User: Show me the starting design and how it sits on its target, a 2-dehydro-3-deoxy-phosphogluconate aldolase from the PVC group.

Target: MTRFLLDSGPGQKIAESRLIAVLVVHQVDDALHIAEALLKGGVNVMELTLRTPAAIDALRAIRKSFPDMTAGIGTILKTEQVDKVLEAGGDFGVSPGFNSGVVRYAQQQGLPFAPGVMTPTDIDQALIEHDCQLLKFFPAGSSGGLPHLKNIAAPYKHLNPKFIPLGGVTPDNLRTYLASDLIAAVGGSWLAPADVIAEKNWTRIEANARHARELANI

Starting minibinder: SKSYLFLAGNGVITIHKDDKDYRMHFFGIIDGKYVILEAEVKDADLKELAKAAEKILEEAENVKSKEELIKVIEKNLGLKFKIEIER

Expert: The binder lays four strands across a mostly helical patch. Its Phe27, Tyr34 and Ile36 cover the target's helix from Asp29 to Lys40, while its Leu5, Leu7 and Val12 meet the helix from Asp57 to Ser65. Every structure and binding outcome here is a computational prediction, not a measurement.

User: The first step makes two binder substitutions, Asn10Asp and Ile29Asn. Both sit in loops: Asn10 has no lasting contact, and Ile29 rests on the target's Phe66 and Pro67. Tell me what they do to predicted affinity.

Expert: They lower it sharply, leaving no reliable binding pose, so the start remains the incumbent, our best design so far. A polar asparagine may suit that greasy spot poorly, but the added charge could also be responsible.

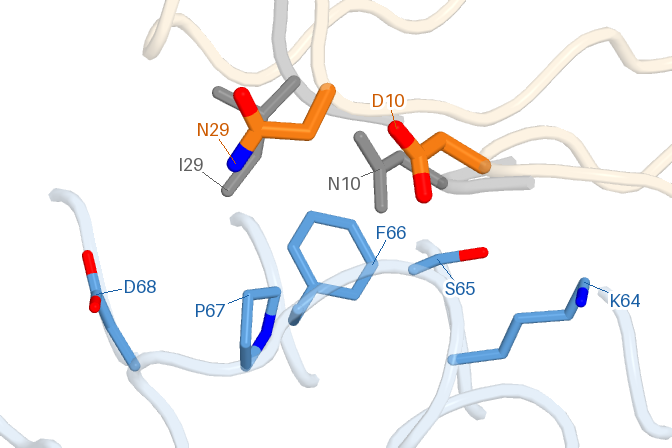
Ile29Asn and Asn10Asp near target residues Lys64 to Asp68, with old side chains gray, new ones orange and the target's blue. In every panel, a dashed line is a polar contact in that particular model; the discussion ignores those that don't recur across predictions.

User: Tyr34, on strand 4, lies against the target's Glu36, Leu39, Lys40 and Phe66 and hydrogen-bonds to Asp68. Does Tyr34Phe leave predicted affinity intact?

Expert: No, it drops steeply, and the binder cannot be placed with confidence. Only the hydroxyl is removed, which suggests that its bond to Asp68 is an important anchor.

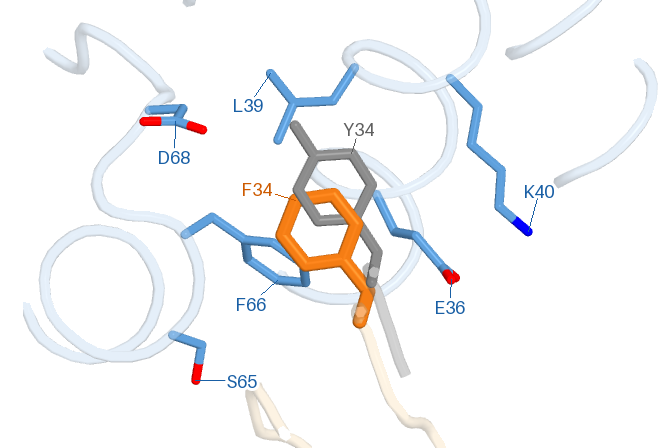
Tyr34Phe beside the target's Glu36, Leu39, Lys40, Phe66 and Asp68.

User: Ala8, on strand 1, grazes the target's Lys64. Phe27, on strand 3, nestles among the target's Asp29, Leu32, His33 and Phe66, with a backbone hydrogen bond to Ser65. Sort Ala8Gly with Phe27Arg: predicted stronger, weaker or no change?

Expert: Much weaker, with no dependable pose. Arginine probably fits badly in this largely hydrophobic site, though glycine could also loosen the strand.

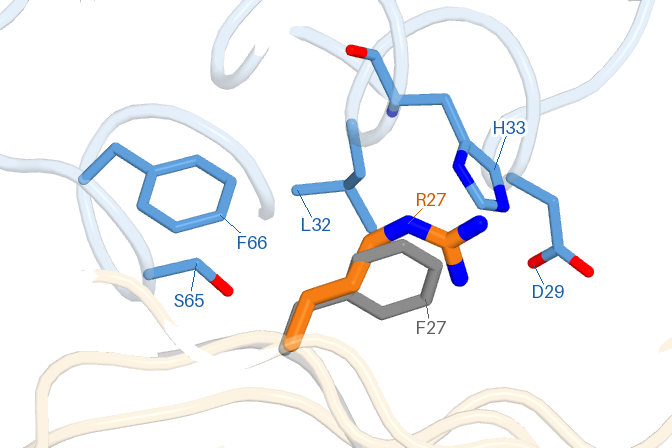
Phe27Arg, overlaid on the earlier pose, among the target's Asp29, Leu32, His33 and Phe66.

User: Ser3, on strand 1, makes no consistent contact. Does Ser3Glu make a better binder in the model?

Expert: Yes, a far better one, and it becomes the incumbent. Glu3 reaches the target's Gln27 and Val28 and hydrogen-bonds to the backbone of Val28 and Asp29. These begin a helix, where exposed amide groups welcome a carboxylate, so capping that helix is the likely benefit. The binder's Leu5 also gains the target's Val28 and its Val12 gains Leu32, although its Thr14 loses a hydrogen bond to Asp29.

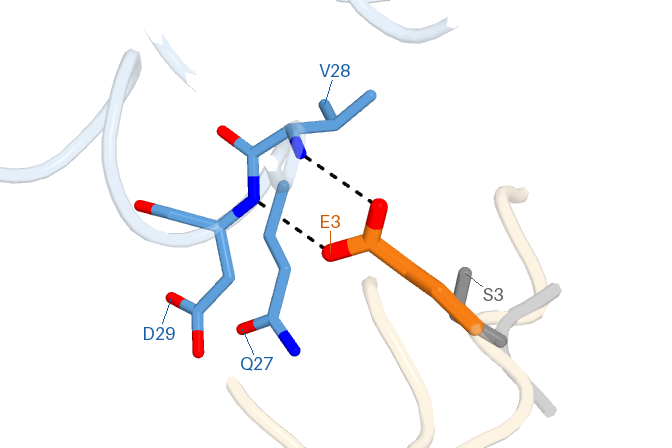
Ser3Glu beside the target's Gln27, Val28 and Asp29.

User: His16, on strand 2, leans on the target's Asp29. What does His16Lys do to computed affinity?

Expert: It leaves it about unchanged, so the Glu3 design stays. Lys16 forms a salt bridge with Asp29 but also approaches the target's like-charged Lys200. The new pairing may offer little over what histidine already provides.

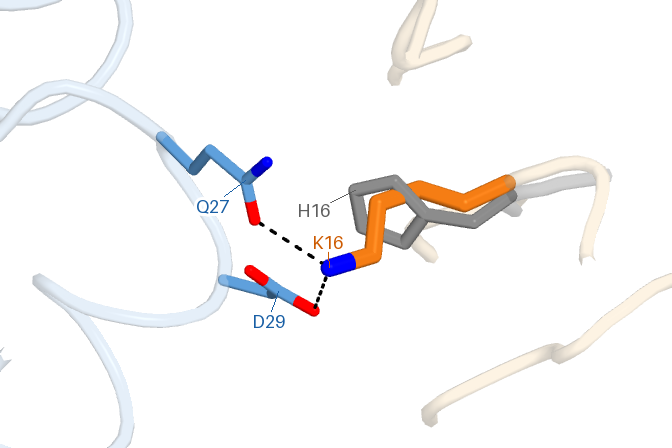
His16Lys near the target's Gln27 and Asp29.

User: Asn10 now brushes the target's Lys64 and Ser65, and Phe27 still sits by Leu32, His33 and Phe66. Does predicted affinity survive Asn10Met with Phe27Trp?

Expert: No, it falls a long way. Trp27 keeps those neighbors and hydrogen-bonds to Asp29, as do the binder's Thr14 and His25, while Met10 holds no contact. However, the binder's Gly9 loses its backbone bond to Lys64, Val12 leaves Leu32, and Ile29 leaves Phe66. The bigger ring may shift the sheet, though methionine could contribute.

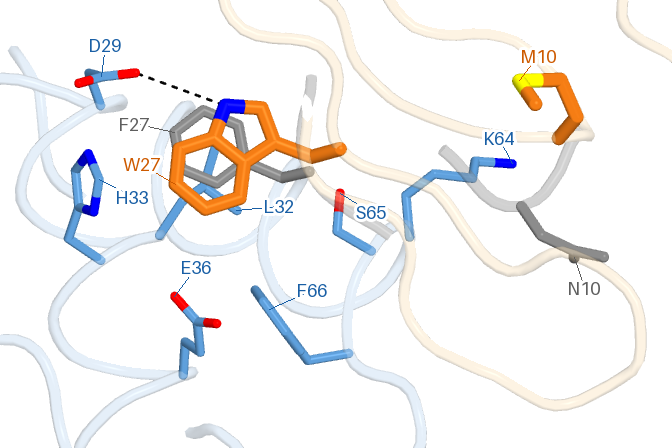
Phe27Trp and Asn10Met with the target's Asp29, Leu32, His33, Lys64 and Phe66.

User: At those same positions, which bin does Asn10Ala with Phe27Asn fall into: predicted stronger, weaker or unchanged?

Expert: Weaker by a wide margin, and no credible complex emerges. A small polar asparagine presumably cannot replace the ring against the target's Leu32 and Phe66, but the alanine's effect is not separated out.

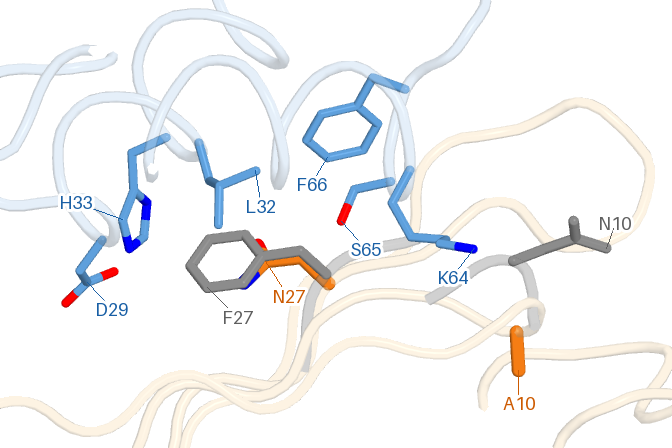
Phe27Asn and Asn10Ala, overlaid on the earlier pose, near the target's Leu32, His33, Lys64 and Phe66.

User: Glu3 caps the target's helix, and Tyr34 spans its Glu36, Leu39, Lys40, Phe66 and Asp68. Is Glu3Asp with Tyr34Arg a predicted improvement?

Expert: No, it is far worse. Arg34 keeps Phe66 and forms a salt bridge with Asp68, but gives up Glu36, Leu39 and Lys40. The shorter Asp3 bonds to Val28's backbone, loses Asp29's, and sits near that residue's negative charge. The binder's Leu5 and Val12 also lose Val28 and Leu32. Both substitutions plausibly cost something.

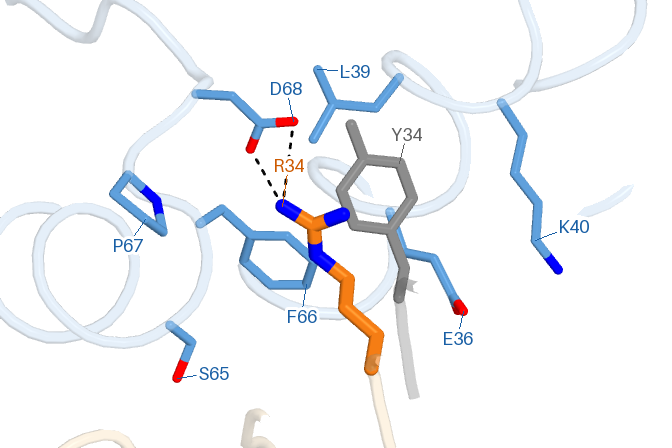
Tyr34Arg among the target's Glu36, Leu39, Lys40, Phe66 and Asp68.

User: Ser1, at the binder's tip, has no regular partner, and His25, on strand 3, just skims the target's Asp29 and His33. Tell me how Ser1Asn with His25Leu affects predicted affinity.

Expert: It lowers it greatly, and the pose becomes uncertain. Leucine may be unwelcome beside those polar residues, but such faint original contacts do not explain so large a loss.

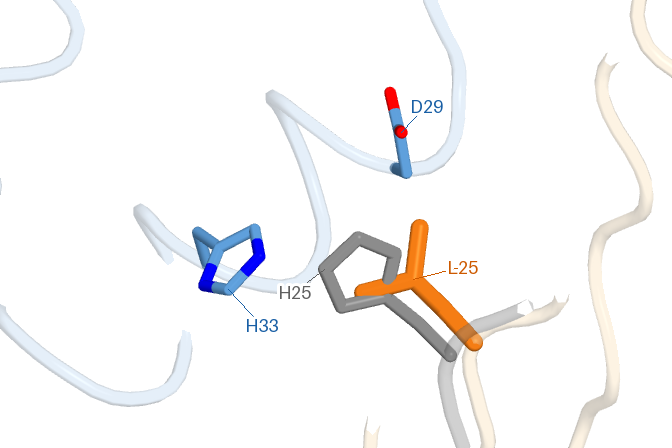
His25Leu near the target's Asp29 and His33.

User: Does Ser1Glu with Phe27Leu, changing that free tip and the ring against the target's Leu32 and Phe66, leave modelled affinity intact?

Expert: No, it drops heavily, with no trustworthy pose. Leucine is still hydrophobic, so the site may need a flat ring's shape as well, assuming Glu1 is not the cause.

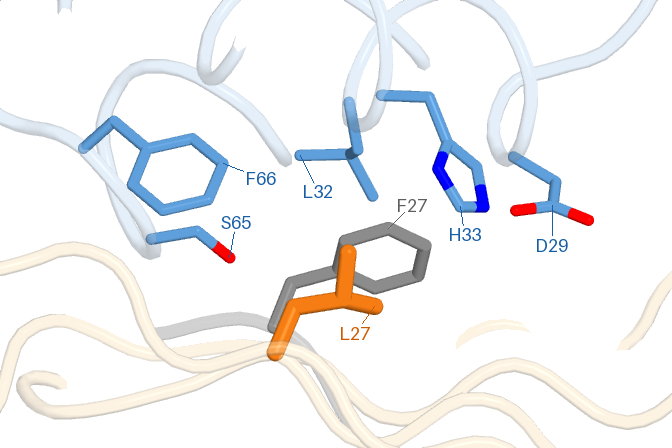
Phe27Leu, overlaid on the earlier pose, among the target's Asp29, Leu32, His33 and Phe66.

User: Val12, on strand 2, fits against the target's Leu32, Ala61 and Lys64, and His25 lightly meets Asp29 and His33. Sort Val12Leu with His25Arg: predicted stronger, weaker or no change?

Expert: Far weaker, with no settled placement. Leucine could crowd the space between the helices, or arginine could fit poorly beside Asp29; the pair cannot tell us which.

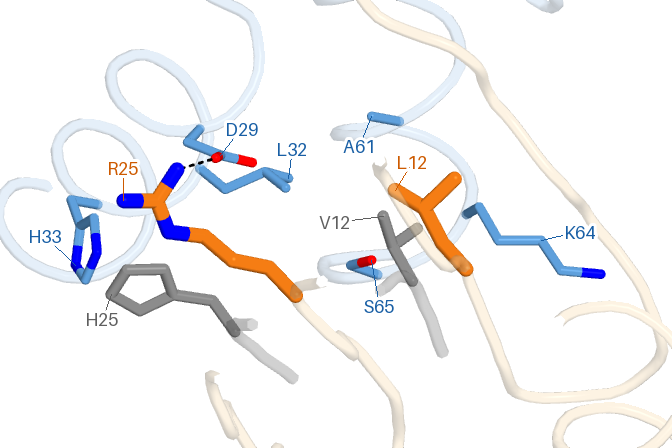
Val12Leu and His25Arg with the target's Asp29, Leu32, His33, Ala61 and Lys64.

User: Gly11, on strand 2, grazes the target's Lys64 and Ser65, and His25 still skims Asp29 and His33. Does Gly11Ala with His25Lys make a better predicted binder?

Expert: Yes, clearly, and both join Glu3 in the new incumbent. Lys25 forms a salt bridge with Asp29 and a hydrogen bond to His33. Ala11 stays peripheral, but the binder's Val12 gains a backbone bond to Ser65, while its Ile29 loses Phe66. Lysine's polar contacts may help, and alanine may steady the strand; neither is tested alone.

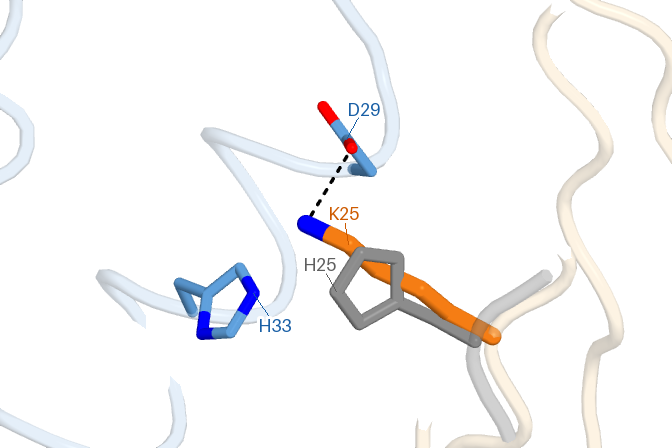
His25Lys beside the target's Asp29 and His33.

User: In this incumbent, His16 hydrogen-bonds to the target's Gln27 and rests on Asp29. What does His16Lys do to predicted affinity here?

Expert: It leaves it essentially unchanged and is not kept. Lys16 retains the Gln27 bond and forms a salt bridge with Asp29, while the binder's Val12 and Phe27 lose their backbone bonds to Ser65. Again, the charge pair seems to bring no net advantage.

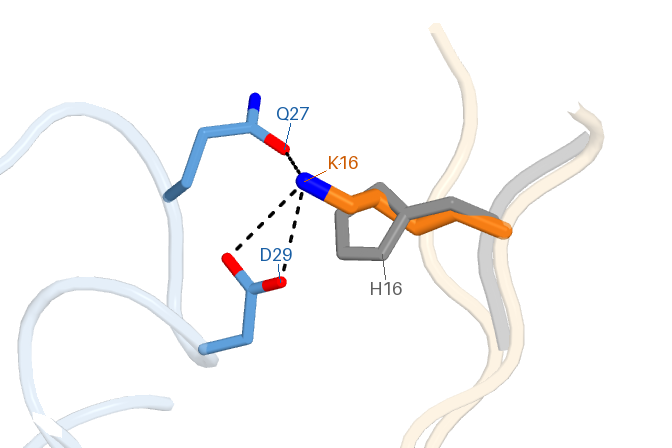
His16Lys with the target's Gln27 and Asp29.

User: Glu3 still caps the target's helix, though near Asp29's like charge, and Leu7, on strand 1, lies along Arg60 and Lys64. Do Glu3Leu and Leu7Phe preserve predicted affinity?

Expert: No, it plainly drops. Leu3 touches Val28 but cannot make the capping bonds. Phe7 adds Ala61 to its neighbors, while the binder's Val12 loses Leu32 and its bond to Ser65. The missing cap is a likely cause, though the bulkier ring may share the blame.

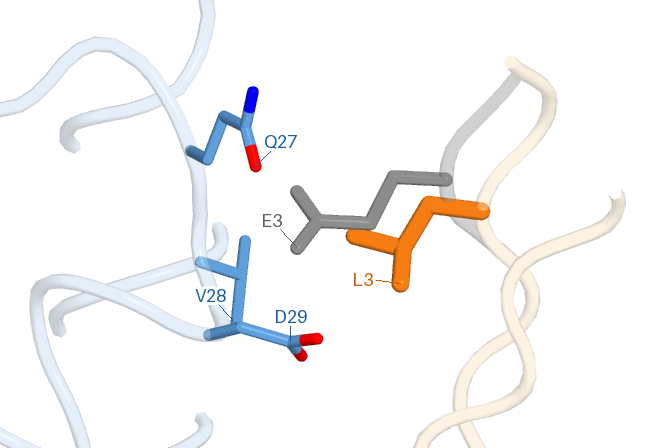
Glu3Leu near the target's Gln27, Val28 and Asp29.

User: Ile36, on strand 4, sits against the target's His33 and Glu36. Sort Ile36Asp together with Glu3Ala, at the capping position: predicted stronger, weaker or no change?

Expert: Much weaker, without a convincing pose. Alanine cannot cap the helix, and aspartate would put a negative charge next to the target's Glu36. Either could be enough.

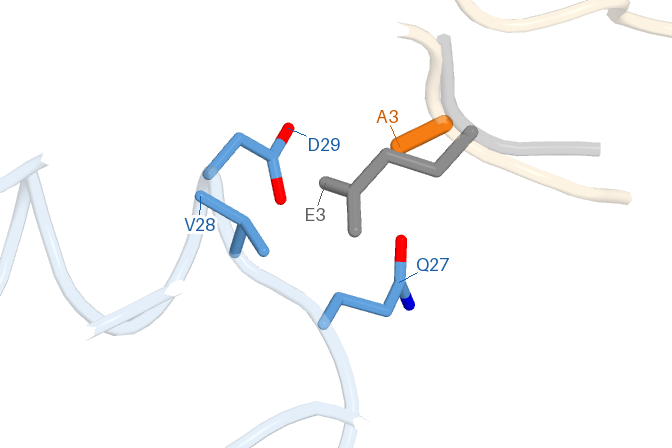
Glu3Ala, overlaid on the earlier pose, near the target's Gln27, Val28 and Asp29.

User: Glu3His with Phe27Leu changes the cap and the ring by the target's Leu32 and Phe66. Is that a better binder in the prediction?

Expert: No, a far worse one that finds no reliable pose. Histidine lacks the carboxylate, and leucine lacks the ring. Both variants carrying Leu27 fare badly, which casts suspicion on it without isolating it.

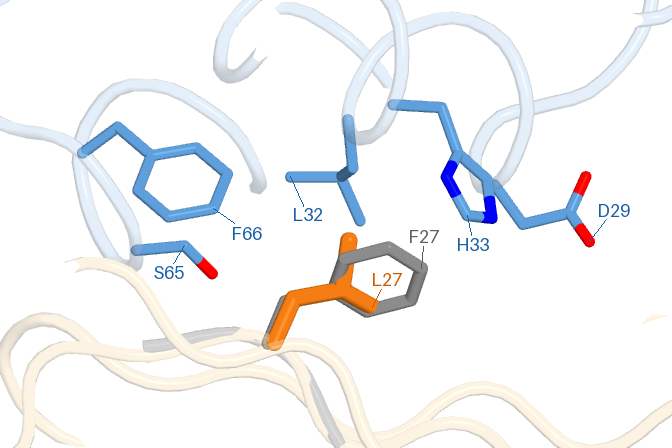
Phe27Leu, overlaid on the earlier pose, with the target's Asp29, Leu32, His33 and Phe66.

User: Lys47, on the binder's first helix, has no sustained contact with the target. Tell me what Lys47Glu does to predicted affinity.

Expert: It leaves it about the same, and the incumbent stands. Glu47 makes no lasting contact either, so the charge reversal is probably too remote to matter.

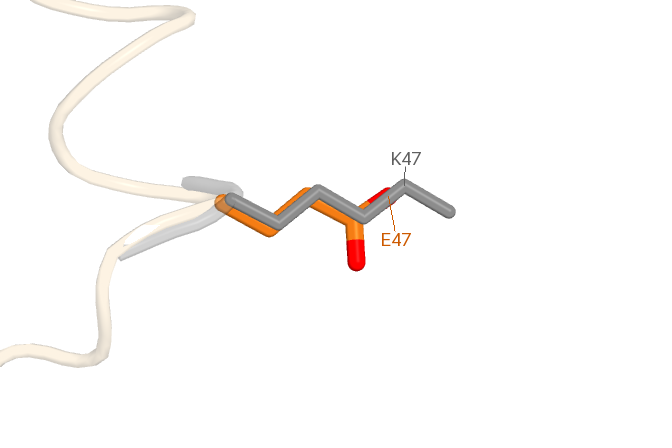
Lys47Glu, with no target residue close enough to be drawn.

User: Which design comes out best overall?

Expert: The one carrying Ser3Glu, Gly11Ala and His25Lys. It is predicted to bind far better than the start, with a confidently modelled interface.

Final design: SKEYLFLAGNAVITIHKDDKDYRMKFFGIIDGKYVILEAEVKDADLKELAKAAEKILEEAENVKSKEELIKVIEKNLGLKFKIEIER

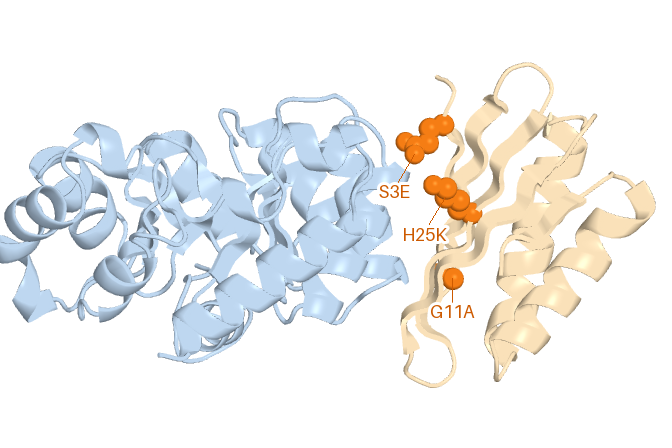
The final complex, with the target pale blue, the binder pale orange and side chains that differ from the start as orange spheres.

User: What does this target want from a binder?

Expert: The predictions favor a hydrophobic center held by well-placed polar anchors. The firmest evidence, from single substitutions, supports glutamate at binder position 3, capping the target's helix at Val28 and Asp29, and tyrosine at 34, with its ring against Leu39 and Phe66 and its hydroxyl reaching Asp68.

Paired substitutions point to phenylalanine at 27, against the target's Leu32, His33 and Phe66, and to lysine at 25, facing Asp29 and His33, accompanied by alanine at 11. The binder's aliphatic Leu5, Leu7, Val12 and Ile36 complete the packing. Its position 16 accepts histidine or lysine, and 47 tolerates a charge reversal.

The predictions argue against shortening or removing the Glu3 carboxylate, dropping the Tyr34 hydroxyl, or replacing Phe27 with something smaller, larger or charged. More tentatively, they discourage extra bulk at binder position 12 and an acid facing the target's Glu36. A new salt bridge does not by itself promise better predicted binding, especially when existing packing is lost.